Mutations in a minibinder against a DeoR-type helix-turn-helix protein

The starting design was a 71-residue minibinder that lay with its first helix across a helical surface near the N-terminus of the target, an HTH DeoR-type domain-containing protein from Roseobacteraceae. All structures and binding effects described here were computed and, however plausible, remain unmeasured predictions.

Target sequence: MTTETPARRTKHPAEKPSPRTLGRMMGVVRKDRIAQVIREKGFMSSADLAEMFGVSEMTVRRDLSDLEERGDLRRTHGGAILSETCPPEPAPAPFFSDRQRENAEAKARIARKALSLARPQEMVALDIGTTVLELARLMVGDPARRIFSNNLRVAALETRAEVYMLGGKMRPAAMSLVGPVTMEQAGKLWFDVAFLGVSSITEGGIFDFCIEDAEIKRVYAARASRCVVLADQSKFDVNALVQVAGLERIHTLVTDAAPTGALAEALQAAGVEVIVAG

Starting design: PTEAEADRVTEELMAAFMAEIRRQFRRLGERVRFLPAIGNIMRFRTSSGEVYELPVSPRQAAAYRRLLARQ

Predicted structure:
């Protein structure tokens, strides 16, 4: 049973979904779940996937082709394995005309609330990710702010703040700097607060898809007095490849909707403050 | 895969799909009530009164019924 407050209707409502749109939505959800199963098992045949998901092998082959084009996996004879390249965070598929706008608004609300969690003059680490970038946009106008980051998109912002870039090897897909140099530089610093993006948050902790990005996040979490996770509800209970940290390392979660179920219980048990950005 | 594993994965798919339906309609300001399946057709009603029907596979329909029975 959901306790969600209904979203307020806009004066210009989005077009209602057709049955065809609902079918495409099932396909997107199924593809994400297929990728997750492959991540868990390492390899899956098309026949096994078809049986597991209750669809035809032709449907599975189409899904695997789409996932391979996205870089999420590599097809083999009769199946698929996880891609060795770090996949980019998947772009949201357009299901409804307002989906892209709603996601941007949630990120903006989260960022505005998160801004109050960093006092001027504090040493702040800013991670990669679109929600963290929205926070960076709010912070860089204040000359009292001191920001450290491996996020090249932060480096591109016009700034009045002090912005220090952690160097290293560039990952073009994420526009991040990663590797041993980055980790060593971050490891020599102590941050008052680190703002982290995540691919997933579950009762088991916070997760990312890319090992190299996860390595930097681990250093931020280990070197910060307060670790603040910025995550909209689409990140709840999604499986991802690489654990960054257990929930005990997190001071605060800033999100757009209250977690429920096992995740909510685990966050409470770990002492994580959950802030819902209205 | 075993029959139990296929049932579990299918239930996870259907639960994820139902959650995504709730999320998408929430953006439109609507709540969703899932209704009993008719054959292999899952159904739901929006708070505005509209009923949506979507054909699913037999295994998906069974998973949907099990998810509804738990609520």
């Amino acid at each position: 049973m959901t306790t969600e407050t209904p979203a307020r209707r806009t004066k210009h409502p989005a077009e209602k979904p057709s049955p065809r749109t609902l079918g495409r939505m099932m396909g997107v959800v199924r593809k994400d779940r297929i990728a997750q199963v492959i991540r868990e098992k390492g390899f899956m045949s098309s026949a096994d996937l078809a049986e597991m998901f209750g669809v035809s092998e032709m449907t599975v082959r189409r899904d695997l082709s789409d996932l391979e084009e996205r870089g999420d996996l590599r097809r083999t004879h009769g199946g698929a394995i996880l891609s060795e390249t770090c996949p980019p965070e998947p772009a949201p598929a357009p299901f409804f005309s307002d989906r892209q706008r709603e996601n941007a608004e949630a990120k903006a609300r989260i960022a505005r609330k998160a801004l109050s969690l960093a006092r001027p003059q504090e040493m702040v680490a800013l991670d990669i990710g679109t929600t963290v970038l929205e926070l960076a946009r709010l912070m860089v106008g204040d000359p009292a702010r001191r920001i450290f980051s491996n996020n090249l998109r932060v480096a591109a912002l016009e700034t009045r703040a002090e912005v220090y870039m952690l160097g290293g090897k560039m990952r073009p897909a994420a526009m991040s700097l990663v590797g041993p140099v980055t980790m060593e530089q971050a490891g020599k610093l102590w941050f008052d607060v680190a703002f982290l993006g995540v691919s997933s948050i579950t009762e088991g902790g916070i997760f990312d898809f890319c090992i190299e990005d996860a390595e930097i996040k681990r250093v931020y979490a280990a070197r910060a007095s307060r670790c603040v996770v910025l995550a909209d509800q689409s990140k709840f209970d999604v499986n991802a490849l690489v654990q960054v940290a257990g929930l005990e390392r997190i001071h605060t979660l800033v999100t757009d909707a209250a977690p429920t179920g096992a995740l909510a219980e685990a966050l409470q048990a770990a002492g994580v403050e959950v802030i819902v950005a209205g | 895969p075993t029959e139990a594993e296929a049932d579990r994965v299918t239930e996870e798919l259907m639960a994820a799909f139902m959650a995504e339906i709730r999320r998408q309609f929430r953006r439109l300001g609507e709540r969703v009530r899932f209704l009993p399946a008719i054959g292999n057709i899952m159904r739901f009603r929006t708070s505005s009164g509209e009923v949506y029907e979507l054909p699913v596979s037999p295994r998906q329909a069974a998973a949907y019924r099990r998810l509804l029975a738990r609520q």

Along helix 1, binder V9, L13, F17 and E20 covered a largely nonpolar patch formed by target M25, M26, V29, M52 and F53. Binder E5 and E12 made salt bridges with target K41 and R33, and binder T10, S57 and Q60 hydrogen-bonded to the backbone of target M52, G54 and F53, respectively. From the binder's strands, F44, Y52 and L54 rested on target L22, while E50 paired with target K16. Each new design was made from, and compared with, the best one so far, called the template.

L13F, in helix 1, was expected to enhance affinity. The leucine had sat against target M26, V29, R30 and F53, and the phenylalanine met the same residues, so the larger ring probably filled this mostly hydrophobic site more completely. The pose shifted, bringing binder A6 onto target E51 and taking binder M14 off target M26. This design became the template.

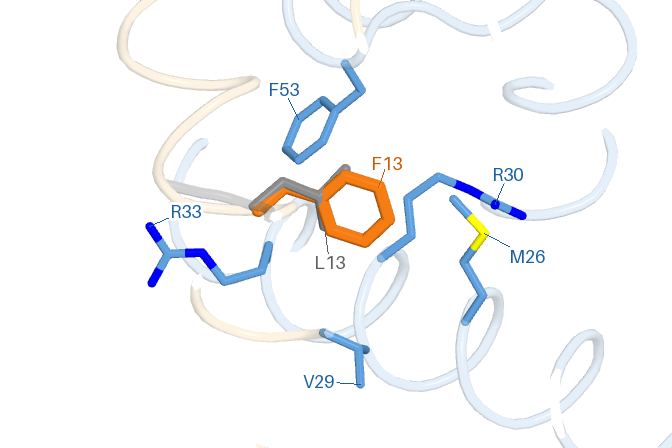
L13F beside target M26, V29, R30, R33 and F53, with the old side chain in gray, the new one in orange and target residues in blue. Throughout, dashed lines are the polar contacts of just the one model drawn; a bond that most other predictions lack is treated as absent in the text.

E20K, further along helix 1, was expected to reduce affinity. Like the glutamate, the lysine lay against target M25 and V29. The binder moved, gaining a salt bridge from its R59 to target E51 but losing the contact of its A6 with that residue. A positive charge may be less suited to a target helix that carries R30 and R33, although the contacts showed no direct repulsion. The template kept E20.

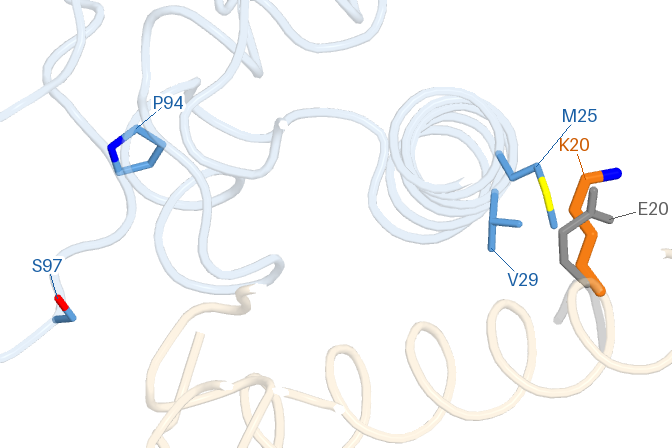
E20K with target M25, V29, P94 and S97.

For Q24Y, also in helix 1, the prediction was enhanced affinity. The glutamine had touched target M25 and F96, whereas the tyrosine lay against M25 and P17. Aromatic rings pack well on proline and methionine, which may have outweighed the loss of a hydrogen bond from binder Y52 to the backbone of target P17. Y24 joined F13 in the template.

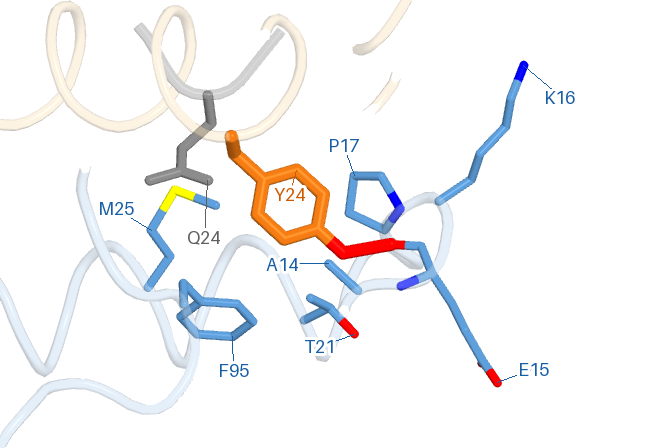
Q24Y among target residues including K16, P17, T21 and M25.

E50D, in strand 3, was expected to leave affinity about the same. Aspartate is shorter by a methylene group but carries the same charge, and it preserved the salt bridge to target K16. The long, flexible lysine could presumably reach either acid. The template was unchanged.

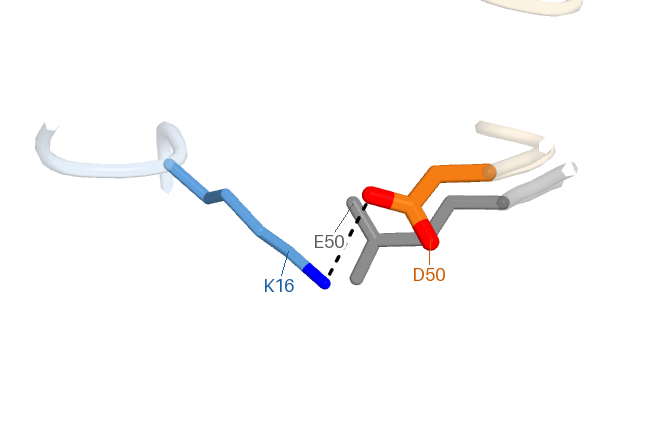
E50D next to target K16.

No appreciable change in affinity was predicted for R70A, near the end of helix 2. Neither the arginine nor the alanine made a persistent contact with the target, so removing the charge apparently cost the interface nothing. The mutation was not carried forward.

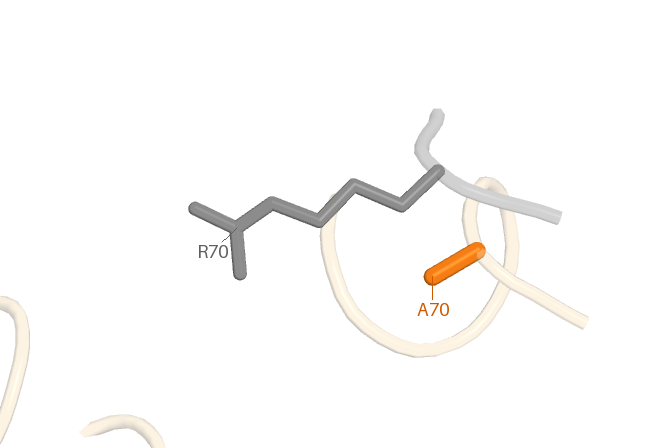
R70A, with no target residue near enough to be drawn.

Together, R27K, E50M and S57G were expected to reduce affinity. Binder position 27, in helix 1, had no lasting target contact with either basic residue. Methionine at 50 could not form the salt bridge and only grazed target K16. In the loop before helix 2, glycine at 57 gave up the serine's packing and backbone hydrogen bond with target G54. Either lost polar interaction could have mattered, but their effects were not separated, and the template stood.

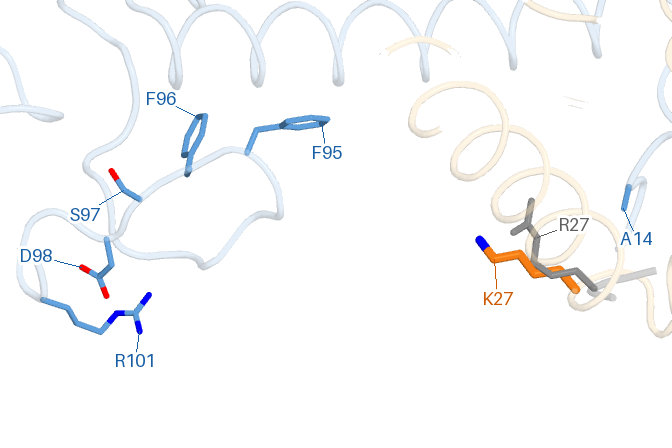
R27K with target A14, F95, F96, S97, D98 and R101.

Reduced affinity was also predicted for the combination of F13V, E20T and F44M. The small valine no longer reached target M26 or V29, lying instead against R30, R33 and F53. Threonine at 20 kept target M25 but lost V29, and methionine at 44, in strand 2, scarcely met target L22, on which the phenylalanine had rested. In the shifted pose, binder F17 and I21 reached target L22, while binder Q60 lost its hydrogen bond to target F53. Thinner coverage of the nonpolar surface was a likely cause, though no single mutation could be blamed. None was kept.

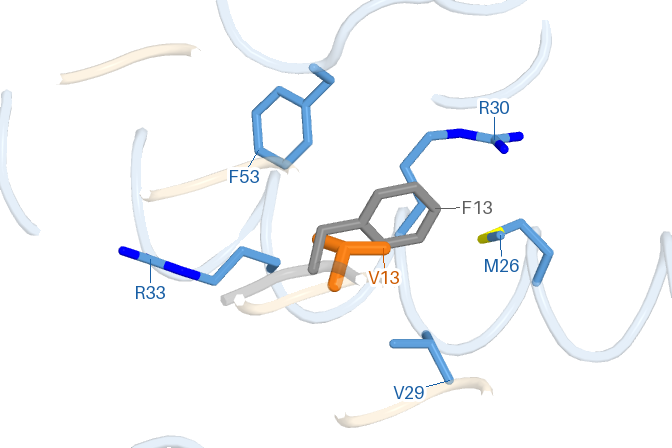
F13V with target M26, V29, R30, R33 and F53.

V56I, in the loop after strand 3, was expected to have little effect on affinity. Valine and isoleucine both only brushed target M26, so the added methylene group seemed to find no useful surface. The template retained valine.

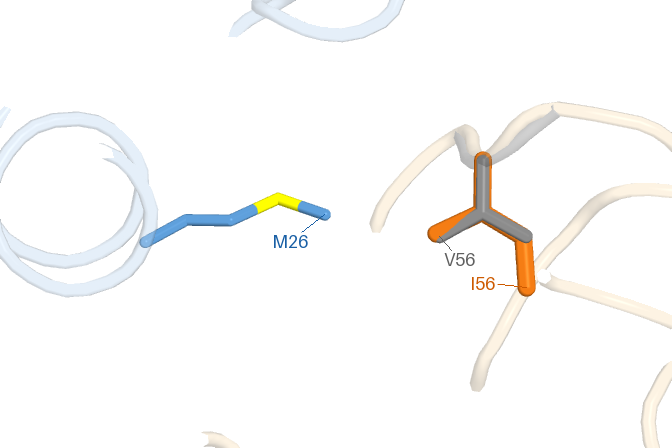
V56I near target M26, with the old binder laid onto the new pose.

With A63G, in helix 2, predicted affinity was again essentially unchanged. Neither residue engaged the target in a steady way. Glycine tends to destabilize helices, but no penalty was apparent here, and the template stayed as it was.

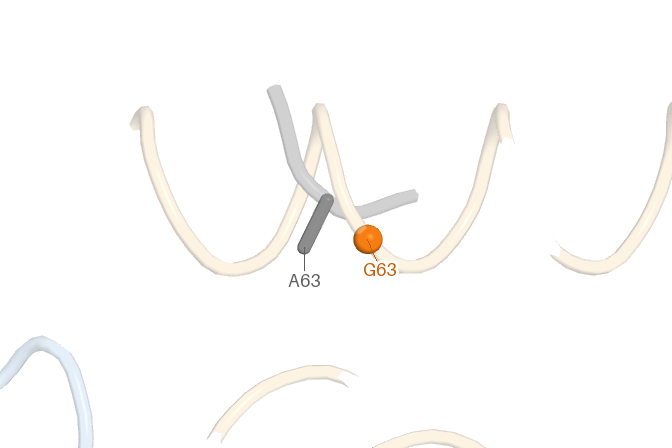
A63G, which has no target residue close enough to show.

The design combining E3R, E50D and A63G was expected to enhance affinity. Binder E3, at the start of helix 1, had been close to the like charge of target E51; arginine removed that pairing without making a stable contact of its own. D50 kept the salt bridge to target K16 and also packed against it, while G63 remained clear of the target. Elsewhere, binder M14 and Q60 came onto target M26, and binder R59 onto target E51. Since E50D and A63G had each been neutral, relief of charge repulsion was a plausible explanation, but E3R was not tested alone and the gain could be assigned only to the set. All three mutations entered the template.

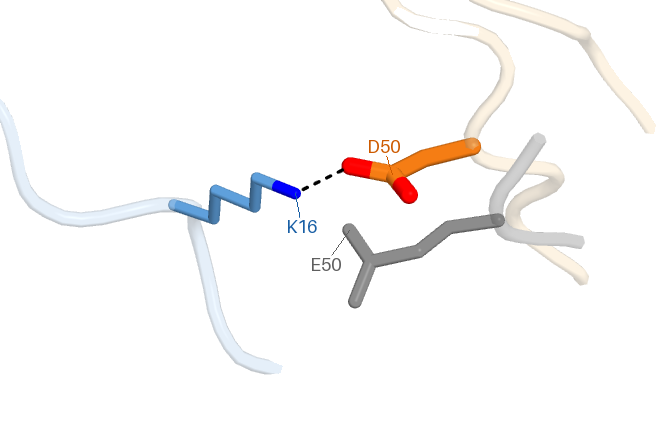
E50D, one of the mutations in this design, beside target K16.

T10S, F13Y and L54Y, made together, were expected to reduce affinity. Serine at 10, in helix 1, lost the threonine's hydrogen bond to the backbone of target M52. Tyrosine at 13 met the same target residues as phenylalanine but brought a hydroxyl group into a mostly nonpolar site. Tyrosine at 54, in strand 3, packed on target L22 and M26, which the leucine had only skimmed. Binder R8 also gained a salt bridge to target E40, and binder S57 and R59 gained contacts with target G54 and M52. The lost hydrogen bond or the cost of burying a hydroxyl may have outweighed these additions. The design was set aside.

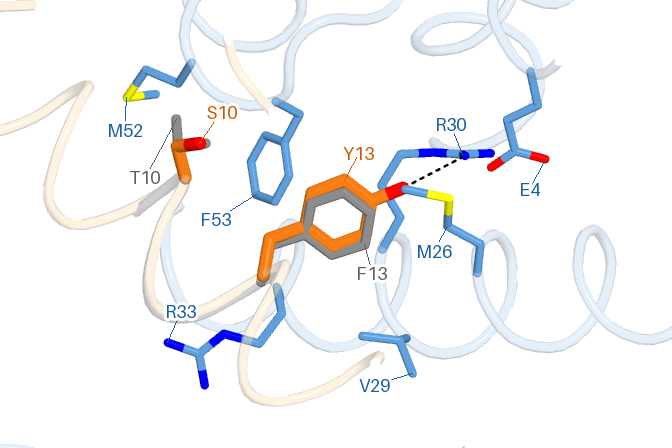
F13Y and T10S with target residues including M26, V29, R30, M52 and F53, the old binder laid onto the new pose.

V9F, F17I and L28M, all in helix 1, were expected to reduce affinity sharply. V9 had fitted among target V37, M52 and F53, but phenylalanine reached only M52, suggesting that it was too large for the site. Isoleucine at 17 held target M26 and exchanged M25 for V29. Methionine at 28 met target A14, where leucine had been in slight contact with P13 and E15. The salt bridge from binder E5 to target K41 disappeared, as did the packing of binder M14 and Q60 on target M26. New contacts from binder A6, T10 and L54 evidently did not compensate. The loss could not be traced to one mutation, and the template was kept.

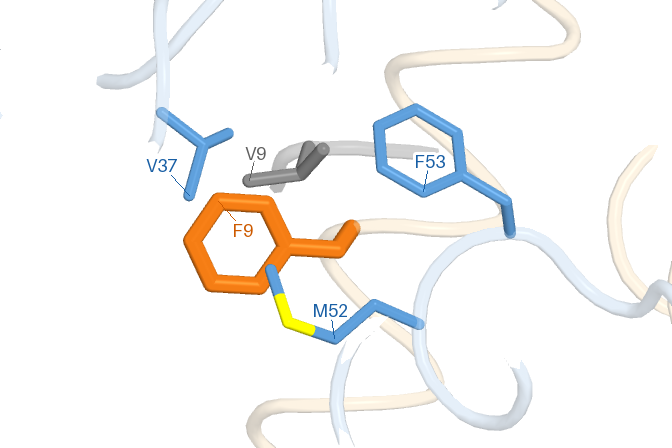
V9F with target V37, M52 and F53.

Reverting strand 3 with D50E was expected to make no real difference to affinity. Both acids packed against target K16 and formed the salt bridge, again suggesting that side-chain length mattered little here. D50 stayed in the template.

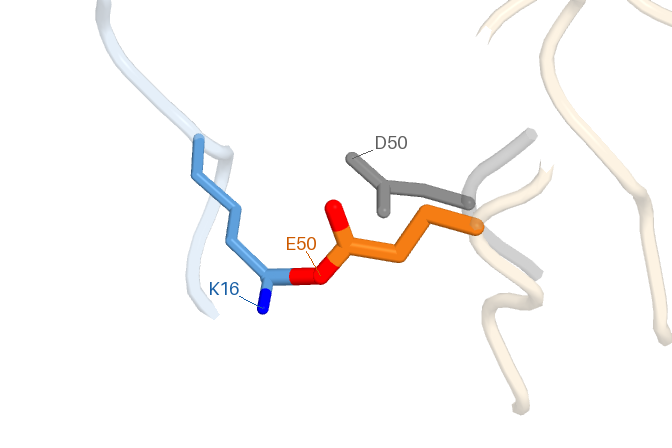
D50E next to target K16.

A large reduction in affinity was predicted for P1Y, E20K and S48D in combination. In the template, the N-terminal P1 lay on target D48 and M52, binder E20 on target M25 and V29, and the loop residue S48 just within reach of target K16. The new design could not be placed reliably on the target, so its contacts offered no explanation. E20K had been unfavorable alone, but the shares of the other mutations were unknown. None was adopted.

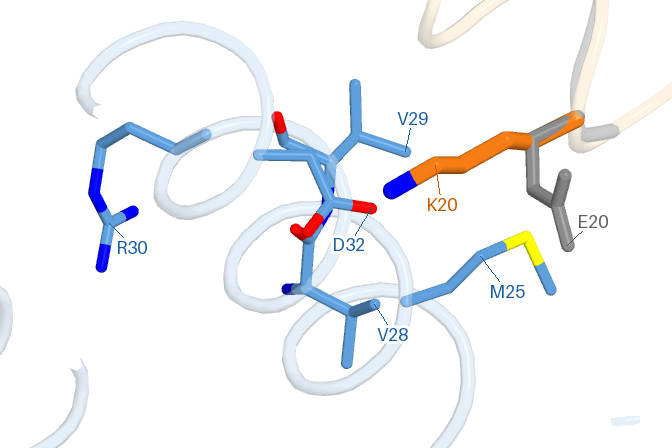
E20K with target M25, V28, V29, R30 and D32, the variant laid onto the earlier design's pose.

The best design overall carried E3R, L13F, Q24Y, E50D and A63G. Its interface was modelled with confidence, and it was expected to have much higher affinity than the starting design.

Final design: PTRAEADRVTEEFMAAFMAEIRRYFRRLGERVRFLPAIGNIMRFRTSSGDVYELPVSPRQAAGYRRLLARQ

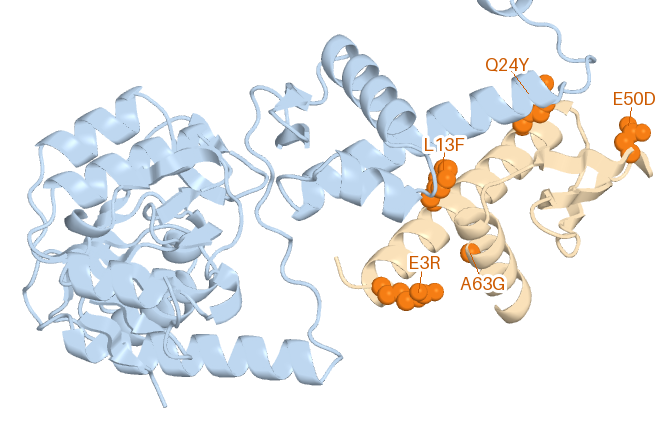
The final complex, with the target in pale blue, the binder in pale orange and the side chains that differ from the start as orange spheres.

The predictions favored a binder whose first helix covered the target's nonpolar patch with well-matched side chains. The clearest preferences were phenylalanine at binder position 13, against target M26, V29, R30 and F53, and tyrosine at 24, against target P17 and M25. Glutamate was preferred to lysine at 20, and either acid served at 50 opposite target K16. Evidence from combined mutations, which was less direct, supported a compact V9, aromatic F17 and F44, hydrogen bonds from T10 and S57 to the target backbone, and no negative charge at 3 near target E51. Binder positions 56, 63 and 70 tolerated the changes tried. The changes to avoid were lysine at 20 and, more tentatively, a bulky residue at 9, a small or hydroxyl-bearing one at 13, and loss of the acid at 50.